Q: What is the target, and where does the binder sit?

A: It is a bAvd-like domain-containing protein from Gammaproteobacteria. The site is a helical surface with a small nonpolar patch and many charged side chains, mostly basic. All structures and binding effects here are computational predictions, with no experimental measurements behind them.

Q: The target sequence is: MNQEDLQIRLKVEEMIHYGYAALRQFPKSEKHVLSAEIRQCMYRILRLVIVCNRRYYKKTTMQDLDSELDLLRSLVRLSKELGFLPFKQYEVWSRHNDQIGRYLGKWMQWMKQEAARRQAVSKGQGR

The starting design, a 64-residue minibinder, is: SDEELDRELDRLMLRHYDRIVRLHERLEARGFDPATIFRAQEEAREGYRAKRRAVKRAWRRQQQ

Co-folded model of the target and the binder:
Amino acid sequence: MNQEDLQIRLKVEEMIHYGYAALRQFPKSEKHVLSAEIRQCMYRILRLVIVCNRRYYKKTTMQDLDSELDLLRSLVRLSKELGFLPFKQYEVWSRHNDQIGRYLGKWMQWMKQEAARRQAVSKGQGR
Amino acid sequence: SDEELDRELDRLMLRHYDRIVRLHERLEARGFDPATIFRAQEEAREGYRAKRRAVKRAWRRQQQ
Repeated sequence: MNQEDLQIRLKVEEMIHYGYAALRQFPKSEKHVLSAEIRQCMYRILRLVIVCNRRYYKKTTMQDLDSELDLLRSLVRLSKELGFLPFKQYEVWSRHNDQIGRYLGKWMQWMKQEAARRQAVSKGQGR
Repeated sequence: SDEELDRELDRLMLRHYDRIVRLHERLEARGFDPATIFRAQEEAREGYRAKRRAVKRAWRRQQQ
């Protein structure tokens, strides 16, 4: 288990805590609509991080994780535009999501480096 | 009431995780290494947990 996958899981959990408290402020009429969609998106992100840690071939899972993060960014922005989410909370939630995206990028770079190292070793170039 | 407790805990949570993300940004911008950033965040987490316990204890005393 590398350092990046531990950090991204922690960052996702921290983001979910923030989002949970923010979602409590949404109108009750949104409980089963937008609020539910955002909660489900956050839980899918956490599940994808956990699944990614357990898979040997991680590329497809990382692409799905990146797509879910983009969806979450869009739903959070929509929440602000519709007036459900104060601007300060939108900014903080966006900062969390951006940090997760940066850690995912680092994780993807590490995976590319590992693949290149293995290829170089098998060709006798890894010295 | 339970609703009053929940609102207070939510205020603490929003404040704490605002602090967590901003602390990471500030220390990263200053060039601190990841281990230093995690340690600073752990200190903030310990303080947050203590505040949550204190809020819950005060609420329980009010109920008695």

Each mutant is compared with the parent sequence, the best design up to that point. What does D10I+D18I do in the binder's first helix?

A: Computed binding goes down sharply. Binder D10 forms a salt bridge with target R24, as binder D18 does with target K88. Isoleucine can make neither, which may be why the mutant has no reliable placement on the target.

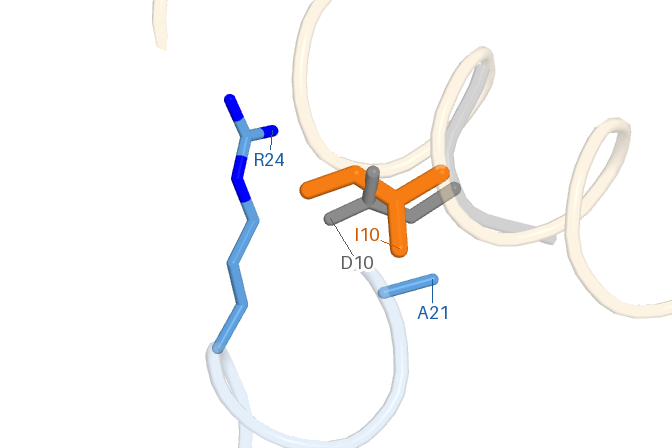
D10I overlaid on the parent pose beside target A21 and R24, with the old side chain gray, the new one orange and target residues blue. Only one of the repeated predictions is pictured each time, with dashes for its possible hydrogen bonds; some don't hold up in repeat predictions, and the text doesn't count them.

Q: What about L14V+H24Y?

A: This pair is predicted to diminish binding. Binder L14 rests against target Y18, A21 and Q89, while binder H24 hydrogen-bonds to target K11. Valine may be too short for its patch, but the mutant's position is too uncertain to show new contacts.

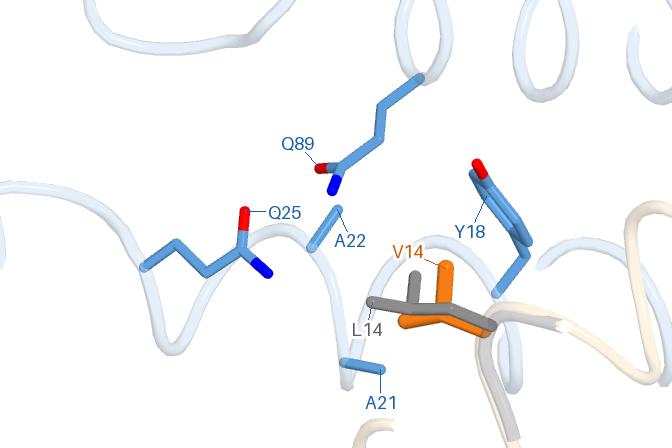
L14V overlaid on the parent pose, with target Y18, A21, A22, Q25 and Q89.

Q: And L14F+H24D, at the same positions?

A: Computed binding goes up, and this becomes the parent sequence. Binder F14 keeps leucine's contacts and also reaches target A22 and Q25. Binder D24 gives up histidine's contact with target Y103 but forms salt bridges with target K11 and R102 and a hydrogen bond to Q99. Broader packing and better charge pairing could both contribute.

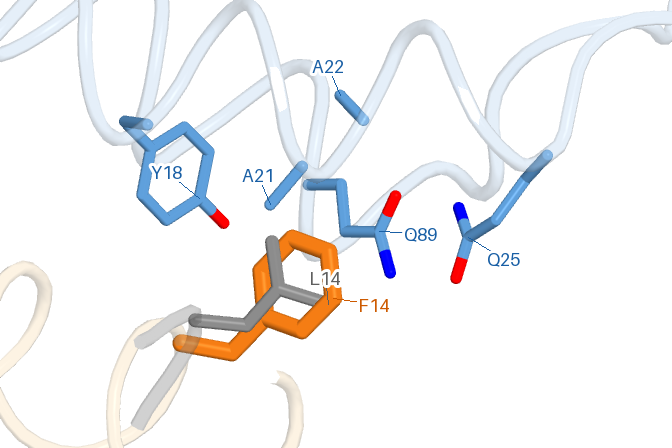
L14F among target Y18, A21, A22, Q25 and Q89.

Q: How does E25D+E28K fare?

A: Computed binding goes down a long way, and no dependable complex emerges. In the parent sequence, binder E25 pairs with target R95 and binder E28 with target R102. Shortening one acid and reversing the other's charge probably spoils the match to these arginines.

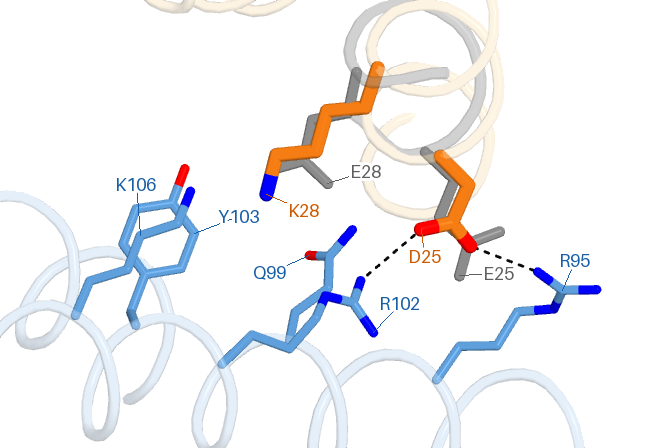
E25D+E28K with target R95, Q99, R102, Y103 and K106.

Q: What happens with I20K+T36E?

A: It is predicted to boost binding, and both swaps carry forward. Binder I20 only grazes target E14, whereas K20 lies against it and forms a salt bridge, despite the nearby positive charge of target K11. Binder R45 loses its own bridge to that glutamate, and binder P34 gains contact with target Q7 and Y103. Position 36, in the binder's second helix, has no lasting contact before or after, so the lysine seems the likelier contributor, though it is not tested alone.

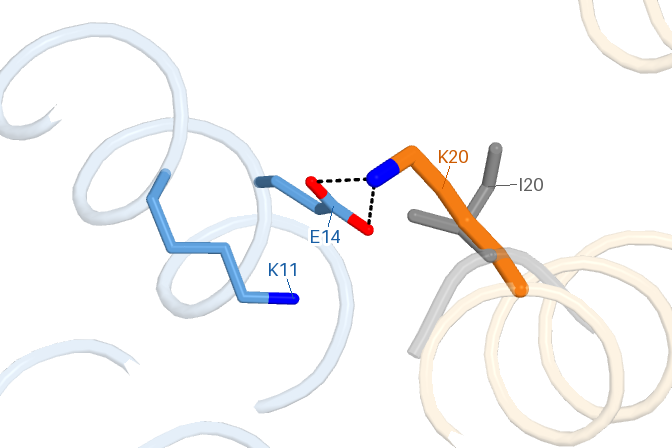
I20K beside target K11 and E14.

Q: What does R22W+F32I do?

A: It is predicted to diminish binding greatly. Binder R22 sits near the like charges of target K88 and R95, but also bridges to target E91. Tryptophan gives up that bridge and leans on target R95. The binder shifts, and its Y17 loses a backbone hydrogen bond to target H96. Loop position 32 of the binder makes no persistent target contact with either side chain, though it could affect the fold.

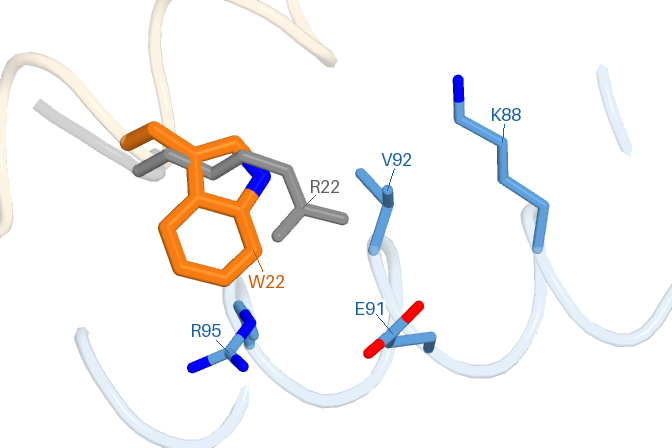
R22W with target K88, E91, V92 and R95.

Q: And P34W+I37V, in the second helix?

A: Computed binding goes down steeply. Binder W34 keeps proline's contacts with target Q7, Y103 and K106 and adds E4, while binder V37 settles against target Y103, which isoleucine only brushes. Binder F38, however, leaves target L10. The contacts do not clearly explain so large a drop; proline may help shape the start of this helix.

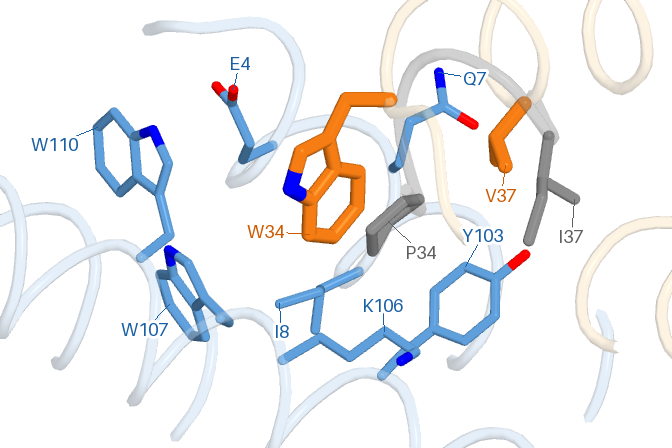
P34W+I37V, with the old binder overlaid on the new pose, near target E4, Q7, Y103 and K106.

Q: What about D18E+D24H?

A: Here computed binding goes down. Binder E18 keeps the bridge to target K88 and the contact with V92. Binder H24 hydrogen-bonds to target K11 and Y103 but loses aspartate's salt bridge to that lysine. This suggests that aspartate suits position 24 better, although the longer acid at 18 may also carry a cost.

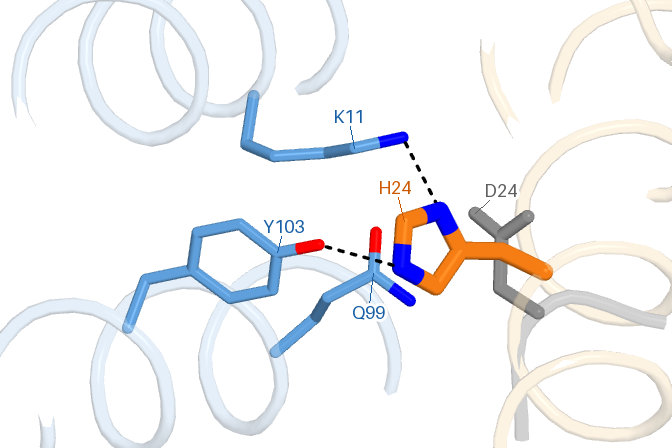
D24H with target K11, Q99 and Y103.

Q: How does F14Y+E28K compare?

A: Computed binding stays about level, and the parent sequence is kept. The binder adopts a different pose, with its Y14 touching target M108 instead of the patch around target Y18. Binder K28 sits near the like charge of target R102, where glutamate makes a salt bridge. With the pose changed, the tie says little about whether the original interface tolerates either swap.

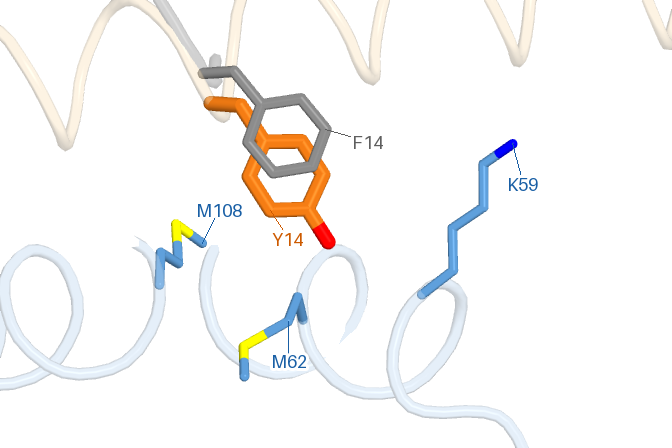
F14Y, with the old binder overlaid on the new pose, near target K59, M62 and M108.

Q: What comes of E28H+P34V?

A: The pair is predicted to diminish binding severely. Binder H28 hydrogen-bonds to target K106, replacing glutamate's bridge to target R102 and hydrogen bond to Q99. Binder V34 touches target Q3 and Q7 but lacks proline's contacts with Y103 and K106. Either loss could matter.

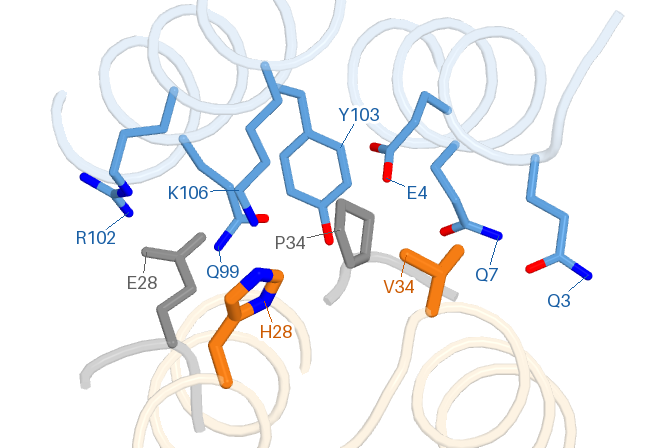
E28H+P34V with target Q3, Q7, Q99, R102, Y103 and K106.

Q: And F14H+A35H?

A: Computed binding goes down heavily. Binder H14 gains a hydrogen bond to target Y18 but no longer covers target A21, A22 and Q25. A smaller, polar ring is plausibly a poor partner for those alanines. Binder A35 skims target Q3 and Q7, and histidine there finds no stable partner.

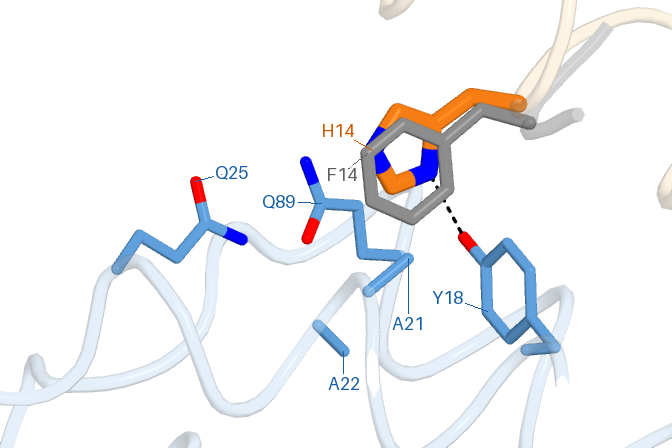
F14H among target Y18, A21, A22, Q25 and Q89.

Q: What does K20R+F38Y do?

A: It is predicted to diminish binding greatly, although both swaps are conservative. Binder R20 still bridges to target E14 but loses lysine's packing against it. Binder Y38 keeps phenylalanine's contact with target L10 and loses Q7, while binder P34 comes away from target Q7 and Y103. New salt bridges elsewhere apparently fail to make up for the looser fit.

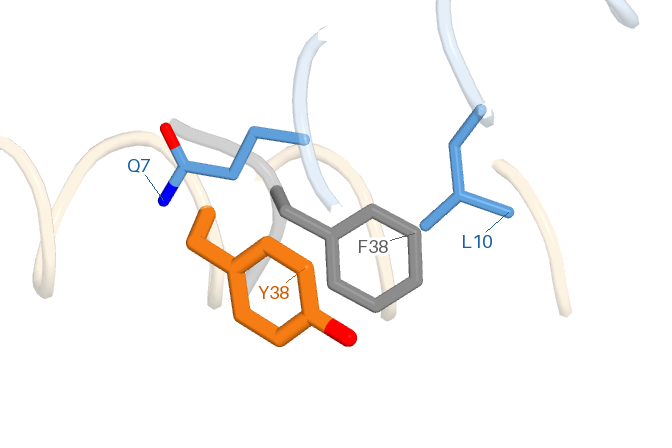
F38Y beside target Q7 and L10.

Q: What about Y17H+K20E?

A: Computed binding is essentially unchanged, so neither swap is kept. The binder's new histidine lies against target E14 and Y18, as tyrosine does, and hydrogen-bonds to target H17 and H96. Binder E20 faces target E14 with a like charge in place of a salt bridge. The new hydrogen bonding and a bridge from binder D24 to target R102 may offset that repulsion.

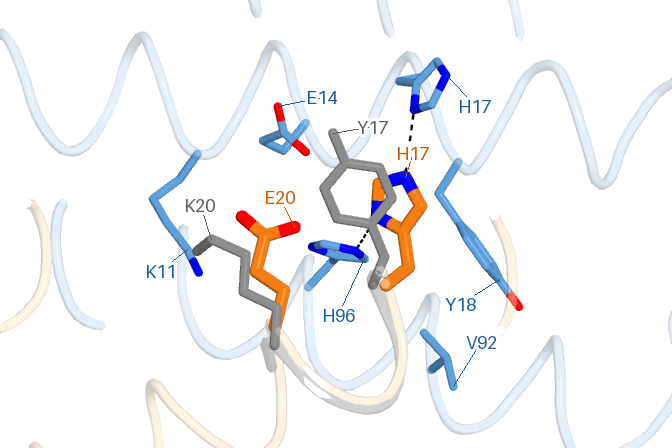
Y17H+K20E with target K11, E14, H17, Y18 and H96.

Q: How does D18V+E25W fare?

A: Computed binding goes down drastically, and the mutant cannot be placed with confidence. The swaps remove the acids that pair with target K88 and R95. As with D10I+D18I, nonpolar side chains seem to be poor substitutes opposite basic residues.

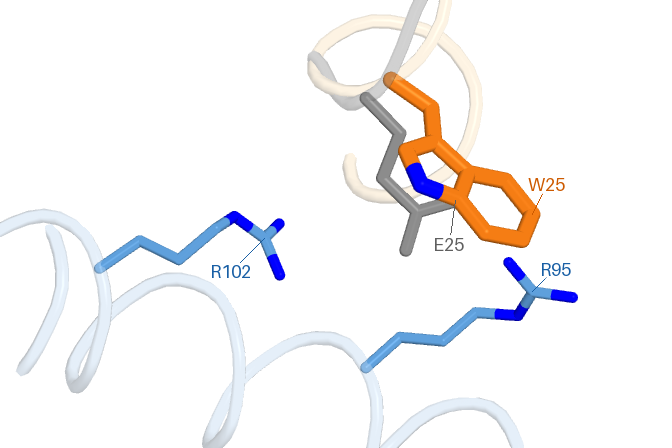
E25W overlaid on the parent pose, with target R95 and R102.

Q: And M13V+F14M?

A: This mutant is predicted to boost binding and becomes the parent sequence. Binder V13 touches only target H17, where methionine also reaches Y18 and A21. Binder M14 holds target Y18, A21, A22 and Q89 but lets go of Q25. The contacts alone do not explain the gain; perhaps a flexible methionine beside a smaller neighbor fits the patch with less strain.

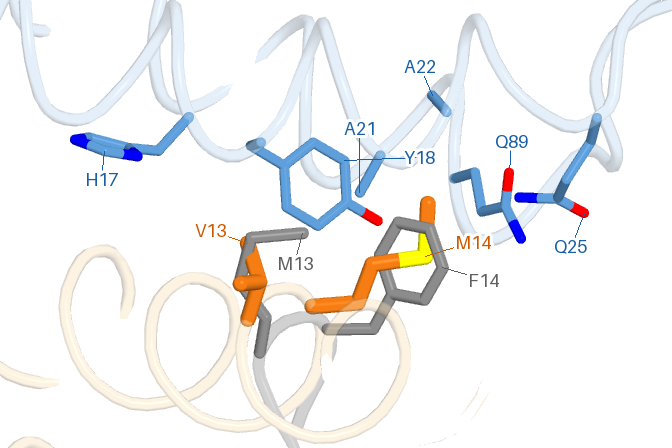
M13V+F14M with target H17, Y18, A21, A22, Q25 and Q89.

Q: What happens with D24E+E25R?

A: Computed binding goes down sharply, with no trustworthy bound arrangement. In the parent sequence, binder D24 pairs with target K11 and binder E25 with target R95. Arginine at 25 would face another arginine, a likely source of repulsion, though the longer acid at 24 may share the blame.

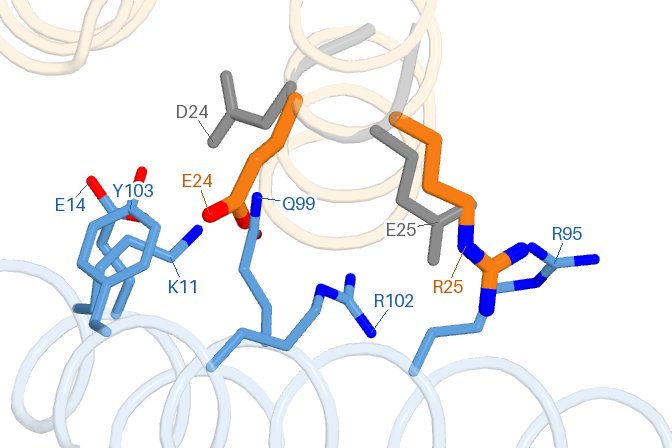
D24E+E25R overlaid on the parent pose, with target K11, E14, R95 and R102.

Q: Which design comes out best overall?

A: The one carrying M13V+L14M+I20K+H24D+T36E relative to the start. Its computed binding goes up greatly, and its interface is predicted with confidence.

Its sequence is: SDEELDRELDRLVMRHYDRKVRLDERLEARGFDPAEIFRAQEEAREGYRAKRRAVKRAWRRQQQ

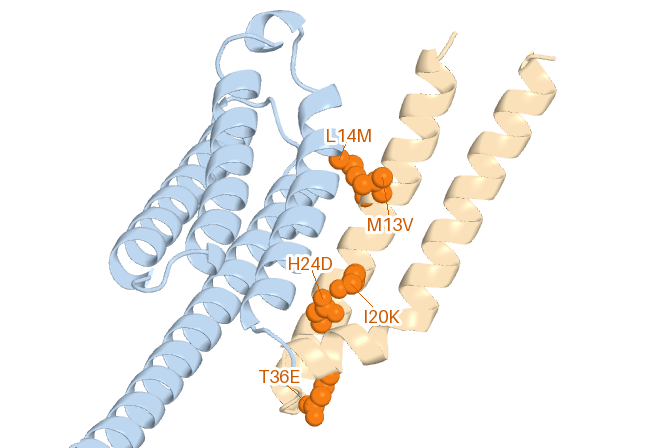
The whole final complex, with the target pale blue, the binder pale orange and side chains that differ from the start as orange spheres.

Q: So what does this target want from a binder?

A: The swaps come in pairs, so preferences at single positions are inferences. The predictions favor a first helix whose acids meet the target's basic residues: binder D10, D18, D24, E25 and E28 opposite target R24, K88, K11, R95 and R102, respectively. Binder K20 and R22 answer target E14 and E91, although the charge at 20 can be reversed at no clear cost alongside Y17H.

For packing, they favor a sizable nonpolar side chain at binder position 14, methionine or phenylalanine, over target Y18, A21 and A22, with valine sufficing at 13 next to methionine. A ring at binder position 17 sits by target Y18 and hydrogen-bonding H96, and binder V21 rests on target R95 and H96. In the second helix, they favor keeping binder P34 against target Q7 and Y103, and binder F38 against target L10.

They argue against replacing the bridging acids with nonpolar or basic residues, putting valine or histidine at binder position 14, and assuming that a bulkier side chain or an extra contact makes a better fit.